The target is a bacterial EthD domain-containing protein, or possibly one domain of it, with the sequence: MLKFMVVVYRRADLTPEQFRRHFEQVHGPLAKKLPGLRRYVQNYVGADSSRESPGWDAIVELYFDDRAAMEAAWESAEGAASDADLPEFADMARTTWSVVEEVGVLP

Its site brings together helices, strands and loops. The binder is a 120-residue nanobody (VHH), which starts from the sequence: QVQLVESGGGMVQPGGSLRLSCAASGFTVSDYWMSWVRRAPGKGPEWVSDIAGKSGYTYYADSVKGRFTISRDNAKNTLYLQMNSLKPEDTALYYCVKGFFFLSPEGWSWGQGTQVTVSS

Structure prediction before any mutation:
Amino acid sequence: MLKFMVVVYRRADLTPEQFRRHFEQVHGPLAKKLPGLRRYVQNYVGADSSRESPGWDAIVELYFDDRAAMEAAWESAEGAASDADLPEFADMARTTWSVVEEVGVLP
Amino acid sequence: QVQLVESGGGMVQPGGSLRLSCAASGFTVSDYWMSWVRRAPGKGPEWVSDIAGKSGYTYYADSVKGRFTISRDNAKNTLYLQMNSLKPEDTALYYCVKGFFFLSPEGWSWGQGTQVTVSS
């Protein structure tokens, strides 16, 4: 299992509500169609009276069987559609990604 | 198949202007996130500007903001970079790129580049 994570910053001209609506209702349906995608989770900044904004607006988790499956997803028609939609809601200069190593300390 | 052909480079004095063009074939420019990337002598690639496919929203590196303008002509399937107030540090080979955000630059489609030289 390979995990890919994206730290998403909202495009500066969008409100948090506009960002979330597009990400959830437009981008999410596009991204979930990626071939070989096993799990897709959008984590939004939640309400927390003890903290100011962390700066980022969402963290996305994507799971694939391996690197070959992930790269095939990026190169697919569904990958192209998903990629083309990112600039509609994300700050492409600040948004960043990585393959990550997931360590289950508590199963 | 996918081809990107840059033109419009040349030699210009500091403070001058150039307009770069990128004729695209094999795909529709407005369907993709398109970029300009430059490579100065002895340096690695440096991102310059992007234009979003659907919205046409534009992004610029801090070093060119206010001086460069990315645009496209969908009828001609052509991407442009208007470069004003040029400086010697803008000297580079300029590439038109069909990028993929989650791929490394080696997975992107690159043109052959057009040379821009800014000197007195």

Numbering is sequential along each chain and follows no antibody scheme. The target's helices supply Glu71, Trp74, Glu75, Ala80, Asp83, Ala84, Leu86, Pro87 and Glu88 to the site, its strands Phe4, Val6 and Trp97, and its loops Arg11 and Met92. All structures and outcomes here are computed, and none is confirmed by experiment. Each design is made by substitution in the best nanobody so far, called the incumbent.

The first design has leucine in place of Phe101, in CDR3, and this pushes predicted binding upward. The starting nanobody cannot be placed reliably on the target, whereas Leu101 makes a backbone hydrogen bond to the target's Asp83 and rests against Asp83, Met92 and Trp97. A smaller, more flexible hydrophobic side chain probably fits here more easily than a ring. This design becomes the incumbent.

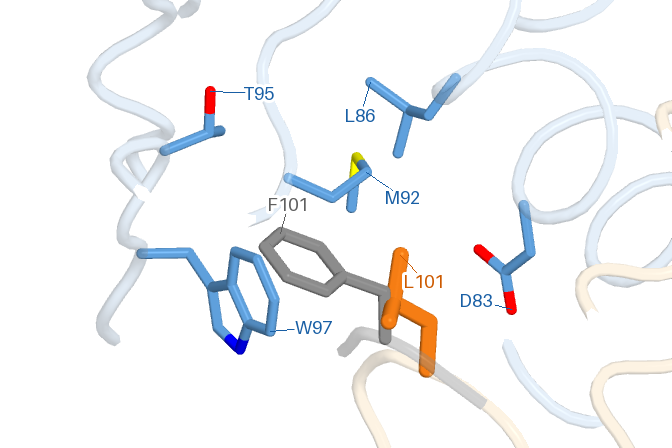
Leucine (orange) in place of Phe101 (gray), with target residues Asp83, Leu86, Met92 and Trp97 in blue. Only one of the repeated predictions is pictured each time, with dashes for its possible hydrogen bonds; the description keeps to bonds found in a majority of the models.

As far as binding goes, glycine in place of Ser55 (CDR2) with proline in place of Ser104 (CDR3) is predicted to be beneficial. Ser55 lies against the target's Glu88, and afterwards the backbones of the binder's Gly55 and Lys54 hydrogen-bond to that residue. Position 104 has no lasting contact in either form. Glycine may let the loop turn toward the carboxylate, although proline could also help by stiffening CDR3. Both substitutions are carried forward.

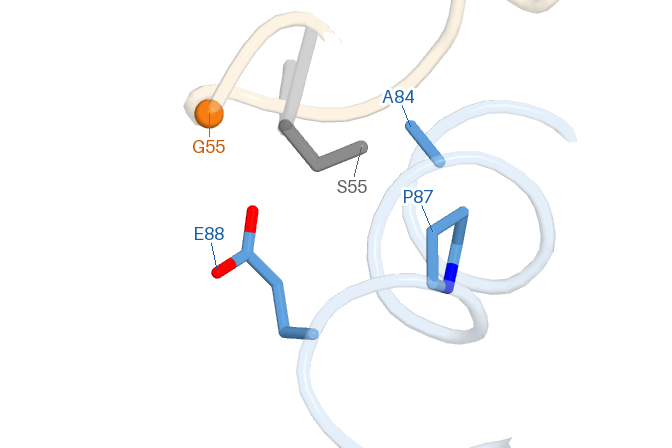
Glycine in place of Ser55, with target residues Ala84, Pro87 and Glu88.

Set against the incumbent, leucine in place of Tyr57 (CDR2) with isoleucine in place of Phe102 (CDR3) gives far weaker predicted binding. Tyr57 hydrogen-bonds to the target's Arg11 and Glu88 and leans on Pro87, while Phe102 sits among the target's Phe4, Val6, Trp74, Leu86 and Trp97. Without these rings the nanobody has no dependable pose. Either loss could be responsible, and the incumbent stands.

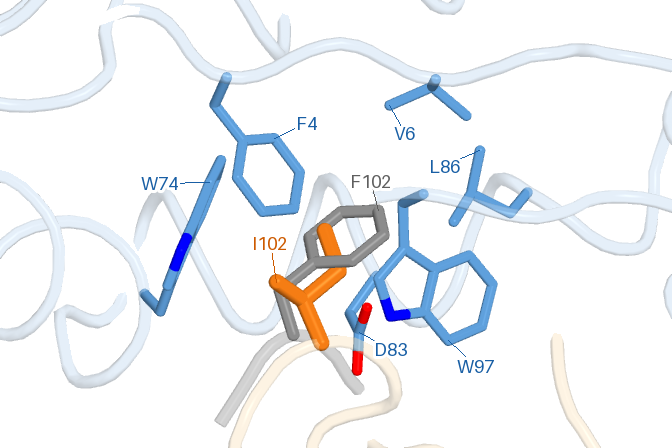
Isoleucine in place of Phe102, with target residues Phe4, Val6, Trp74, Leu86 and Trp97.

The next design has leucine in place of Trp33 (CDR1) and asparagine in place of Tyr57, and its modelled binding is much weaker than the incumbent's. Trp33 hydrogen-bonds to the backbone of the target's Asp83 and covers Asp83, Pro87 and Met92, whereas leucine keeps only the packing against Asp83. Asn57 still bonds to the target's Glu88 but gives up Arg11 and Pro87. New contacts from the binder's Ala52 and Tyr59 apparently cannot compensate, and the design is set aside.

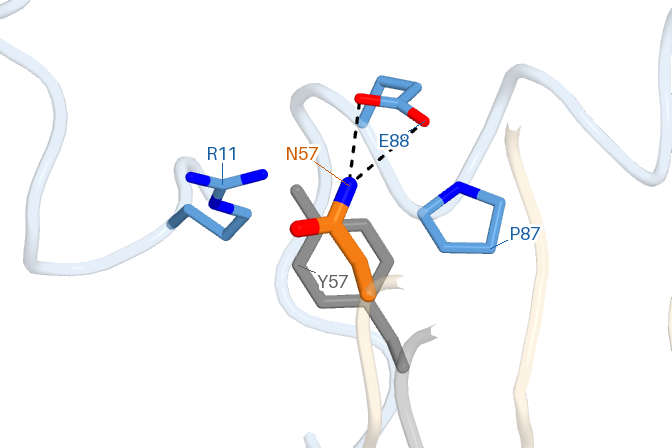
Asparagine in place of Tyr57, with target residues Arg11, Pro87 and Glu88.

With isoleucine in place of Trp33 and glycine in place of Phe100 (CDR3), computed affinity appears far lower. Isoleucine lacks the indole's hydrogen-bond donor and breadth, and meets only the target's Asp83. Gly100 loses the ring's contact with the target's Glu75 and merely grazes Asp83. The binder's Phe102 and Leu103 also lose the target's Leu86 and Glu71, respectively, suggesting that CDR3 shifts. Neither substitution is kept.

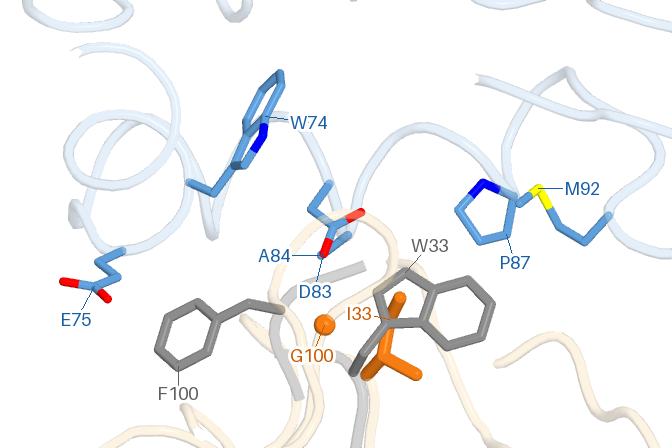
Isoleucine in place of Trp33 and glycine in place of Phe100, with target residues Glu75, Asp83, Pro87 and Met92.

Tyrosine in place of Phe100 with glycine in place of Leu103, both in CDR3, is expected to strengthen the complex. Tyr100 retains the packing against the target's Glu75, adds a hydrogen bond to its backbone and reaches Ala80. Gly103 surrenders most of leucine's contact with the target's Glu71, Trp74 and Glu75, although the binder's Pro104 now meets Glu71. The added hydroxyl may outweigh the lost packing, but its effect is not isolated. The pair enters the incumbent.

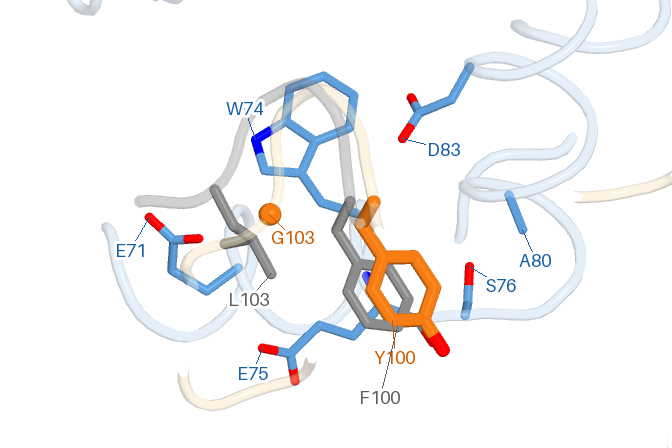
Tyrosine in place of Phe100 and glycine in place of Leu103, with target residues Glu71, Trp74, Glu75 and Ala80.

Tyrosine in place of Trp33 with isoleucine in place of Tyr57 pushes predicted binding sharply downward. Tyr33 lies along the target's Asp83, Ala84 and Pro87 but lacks tryptophan's hydrogen bond and its reach to Met92. Ile57 keeps the target's Pro87 while losing the bond to Arg11 and the contact with Glu88. Packing alone seems insufficient for this pair of positions, and the incumbent remains.

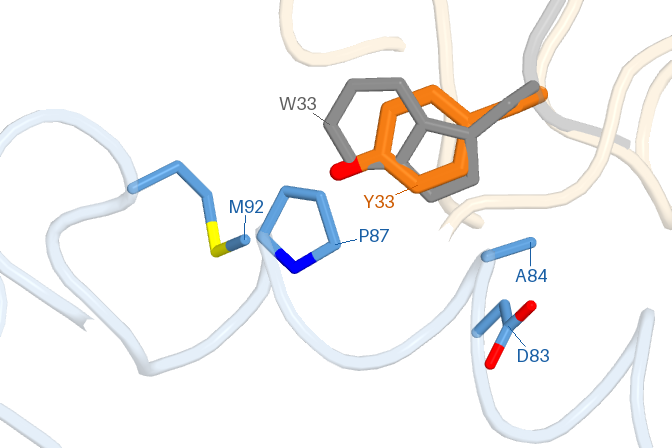
Tyrosine in place of Trp33, with target residues Asp83, Ala84, Pro87 and Met92.

For binding to the target, tyrosine in place of Gly99 (CDR3) with leucine in place of Gly103 is computed to be beneficial. The restored Leu103 again lies against the target's Glu71, Trp74 and Glu75, and the binder's Phe102 picks up the target's Val6, although CDR2 loses backbone hydrogen bonds to the target's Ala84 and Glu88. Position 99 makes no persistent contact before or after, so any contribution from it is presumably indirect. Both substitutions are retained.

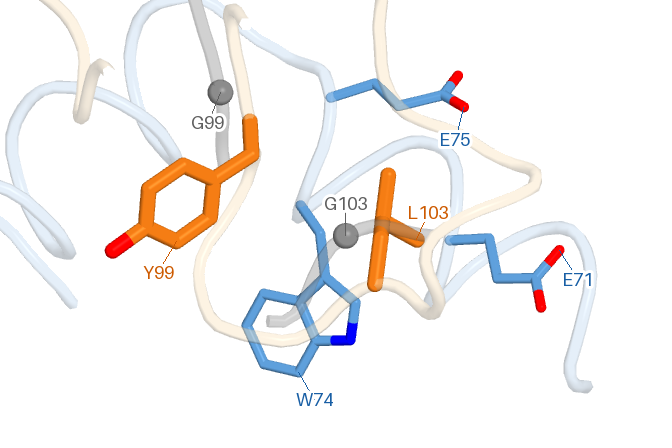
Leucine in place of Gly103 and tyrosine in place of Gly99, with target residues Glu71, Trp74 and Glu75.

Relative to the incumbent, lysine in place of Leu101 with leucine in place of Phe102 is predicted to bind far more weakly. Leu101 contacts the target's Asp83, Leu86, Met92 and Trp97, beside the aromatic cluster that holds the binder's Phe102, and the variant has no trustworthy placement. A charge in largely nonpolar surroundings and the loss of a ring are both plausible causes. The design is dropped.

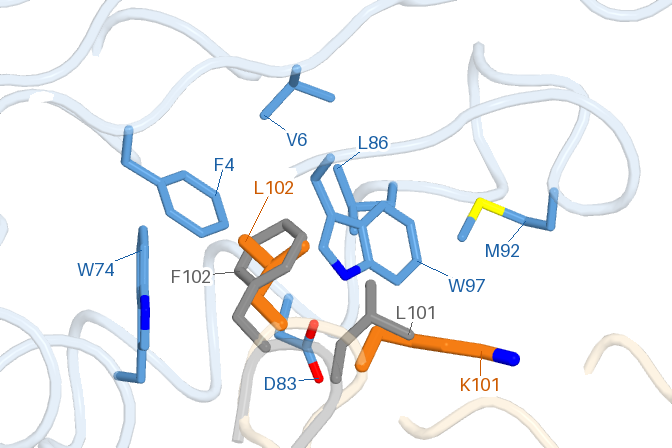
Lysine in place of Leu101 and leucine in place of Phe102, with target residues Phe4, Trp74, Asp83, Met92 and Trp97.

Another design combines arginine in place of Asp31 (CDR1), methionine in place of Lys54 (CDR2) and valine in place of Leu101, and its modelled binding is stronger than the incumbent's. Met54 settles against the target's Ala84, which lysine only brushes. Val101 gives up the target's Met92 but keeps Asp83, Leu86 and Trp97, and its backbone hydrogen-bonds to Asp83. Arg31, like aspartate, only skims the target's Ala80 and Ala84, though its charge may suit this acidic site. All three are carried forward, with their separate effects unresolved.

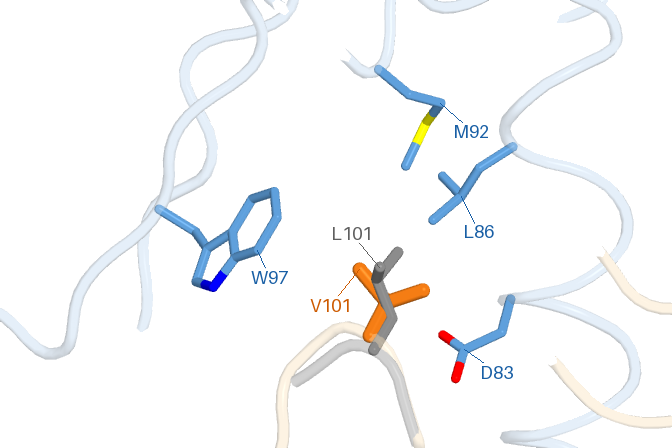
Valine in place of Leu101, with target residues Asp83, Leu86, Met92 and Trp97.

With isoleucine in place of Tyr57, phenylalanine in place of Val101 and glycine in place of Phe102, predicted affinity appears much lower. The substitutions remove the hydroxyl near the target's Arg11 and Glu88 and the ring in its hydrophobic pocket, and no reliable pose remains. A phenylalanine one position earlier seemingly cannot make up for these losses. The incumbent is unchanged.

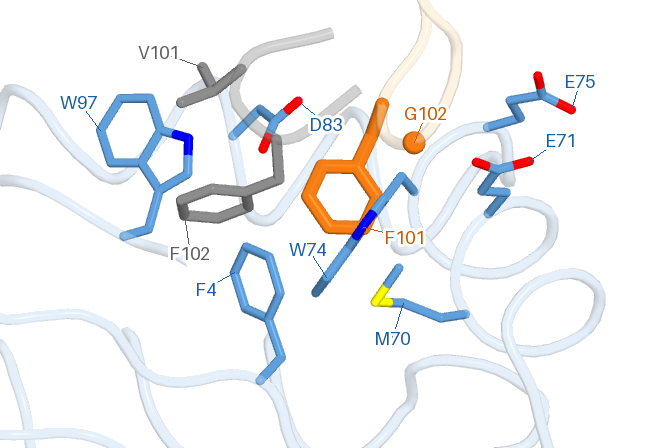
Phenylalanine in place of Val101 and glycine in place of Phe102, laid onto the earlier design's pose, with target residues Phe4, Trp74, Asp83 and Trp97.

Tyrosine in place of Trp33 with isoleucine in place of Tyr57, now applied to the current incumbent, is expected to weaken the complex greatly. Both new side chains rest only on the target's Pro87, and the hydrogen bonds from these positions to its Asp83, Arg11 and Glu88 disappear. The binder's Gly53 gains a backbone bond to the target's Ala84, but Met54 loses its contact there. The pair thus fares poorly in both backgrounds and is again discarded.

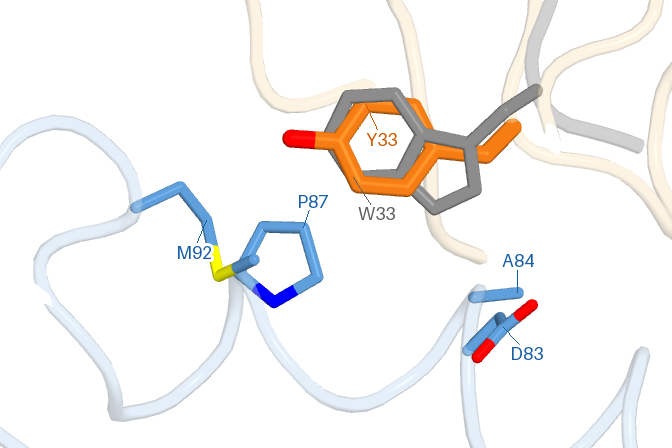
Tyrosine in place of Trp33, with target residues Asp83, Ala84, Pro87 and Met92.

Valine in place of Ala52 (CDR2) with serine in place of Tyr100 moves computed binding downward. Ala52 hardly reaches the target's Pro87, while Val52 takes over the contact with the target's Ala84 from the binder's Met54. Ser100 loses tyrosine's packing against the target's Glu75 and only brushes Trp74 and Asp83. CDR2 seems merely to exchange a contact while CDR3 forfeits one, and the incumbent stays.

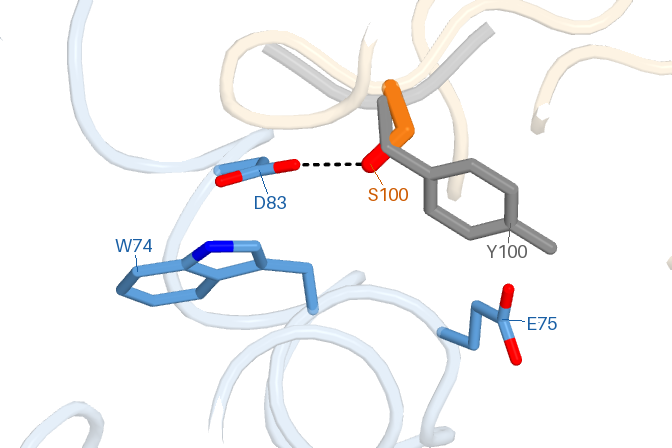
Serine in place of Tyr100, with target residues Trp74, Glu75 and Asp83.

Where binding is concerned, glutamate in place of Tyr57 with asparagine in place of Leu103 is predicted to be highly detrimental. Glu57 loses the hydrogen bonds to the target's Arg11 and Glu88 and scarcely meets Pro87, perhaps because Glu88 repels it. Asn103 keeps the target's Trp74 and hydrogen-bonds to Glu75, but loses Glu71. The contacts suggest greater damage at position 57, and neither substitution is adopted.

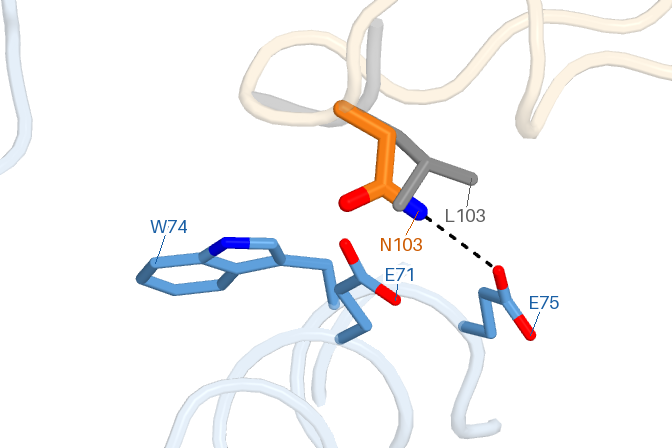
Asparagine in place of Leu103, with target residues Glu71, Trp74 and Glu75.

Compared with the incumbent, isoleucine in place of Phe102, on its own, gives far weaker modelled binding. Phenylalanine contacts the target's Phe4, Val6, Trp74, Leu86 and Trp97, whereas the isoleucine variant cannot be positioned with confidence and is rejected. Here the effect belongs to a single substitution. Since isoleucine is also hydrophobic, the pocket probably needs the reach and flat face of a ring.

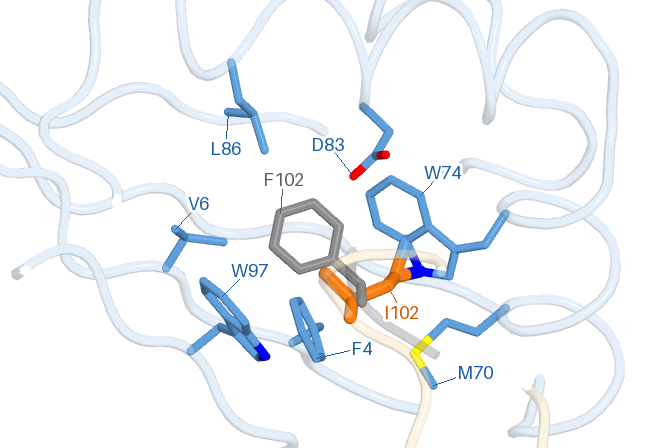
Isoleucine in place of Phe102, with target residues Phe4, Val6, Trp74, Leu86 and Trp97.

The design with lysine in place of Tyr100 and glycine in place of Phe102 comes next, and its predicted binding is much weaker than the incumbent's. It removes the ring lying against the target's Glu75 and the ring filling the pocket, leaving no credible pose. Lysine could in principle pair with that glutamate, but there is no sign of a rescue. The incumbent holds.

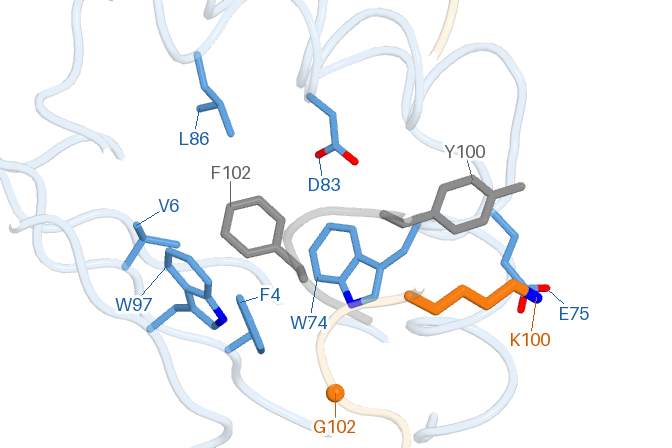
Lysine in place of Tyr100 and glycine in place of Phe102, laid onto the earlier design's pose, with target residues Phe4, Trp74, Glu75 and Trp97.

With alanine in place of Tyr59 (CDR2) and leucine in place of Phe102, computed affinity seems far lower. In the incumbent, Tyr59 touches the target's Met92 and Phe102 occupies the pocket, but the variant's placement is too uncertain to assign contacts. Losing the ring at 102 could suffice, so the importance of Tyr59 remains open. The design is not retained.

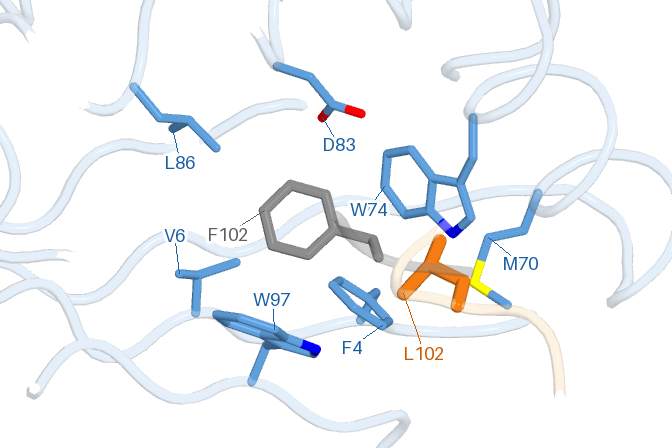
Leucine in place of Phe102, laid onto the earlier design's pose, with target residues Phe4, Val6, Trp74, Leu86 and Trp97.

Tyrosine in place of Val101 with leucine in place of Phe102 is expected to weaken the complex severely. The incumbent sets a compact side chain against the target's Asp83, Leu86 and Trp97, followed by a ring in the pocket. Reversing that order yields no dependable pose, which suggests that these neighbors cannot trade roles. The incumbent is kept.

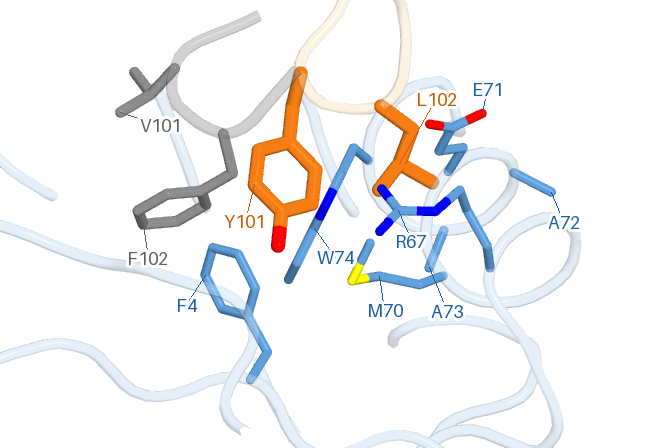
Tyrosine in place of Val101 and leucine in place of Phe102, laid onto the earlier design's pose, with target residues Phe4, Met70, Glu71 and Trp74.

The best of the series is the tenth design, which has a confidently modelled interface and is predicted to bind far better than the start. It differs from the start by Arg31, Met54, Gly55, Tyr99, Tyr100, Val101 and Pro104, and has the sequence: QVQLVESGGGMVQPGGSLRLSCAASGFTVSRYWMSWVRRAPGKGPEWVSDIAGMGGYTYYADSVKGRFTISRDNAKNTLYLQMNSLKPEDTALYYCVKYYVFLPPEGWSWGQGTQVTVSS

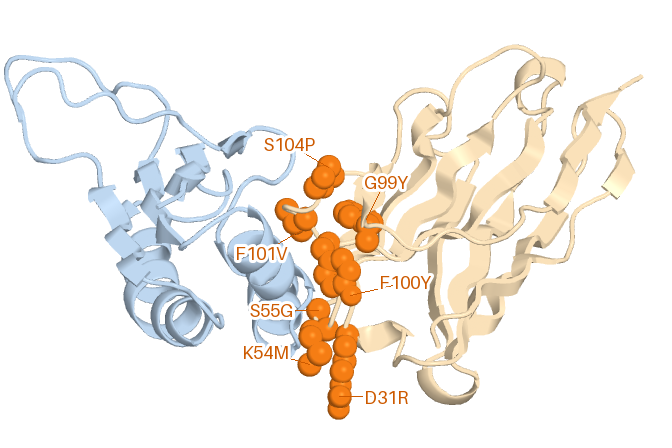
The whole final complex, with the target in pale blue, the binder in pale orange and side chains that differ from the start as orange spheres.

Against this target, the predictions most clearly favor phenylalanine at binder position 102, seated among the target's Phe4, Val6, Trp74, Leu86 and Trp97, with an aliphatic valine or leucine at 101. They also favor aromatic residues that both pack and hydrogen-bond: Trp33 at the target's Asp83 and Pro87, and Tyr57 at its Arg11 and Glu88, although neither is varied alone. Around this core, and with less certainty, they favor Tyr100 and Leu103 along the helix bearing the target's Glu75, and Met54 against its Ala84. They disfavor aliphatic residues or glycine at 102 and phenylalanine at 101. On the evidence of combined substitutions, they also disfavor lysine or tyrosine at 101, very small side chains at 100, and replacements at 33 or 57 that sacrifice ring surface or hydrogen bonds.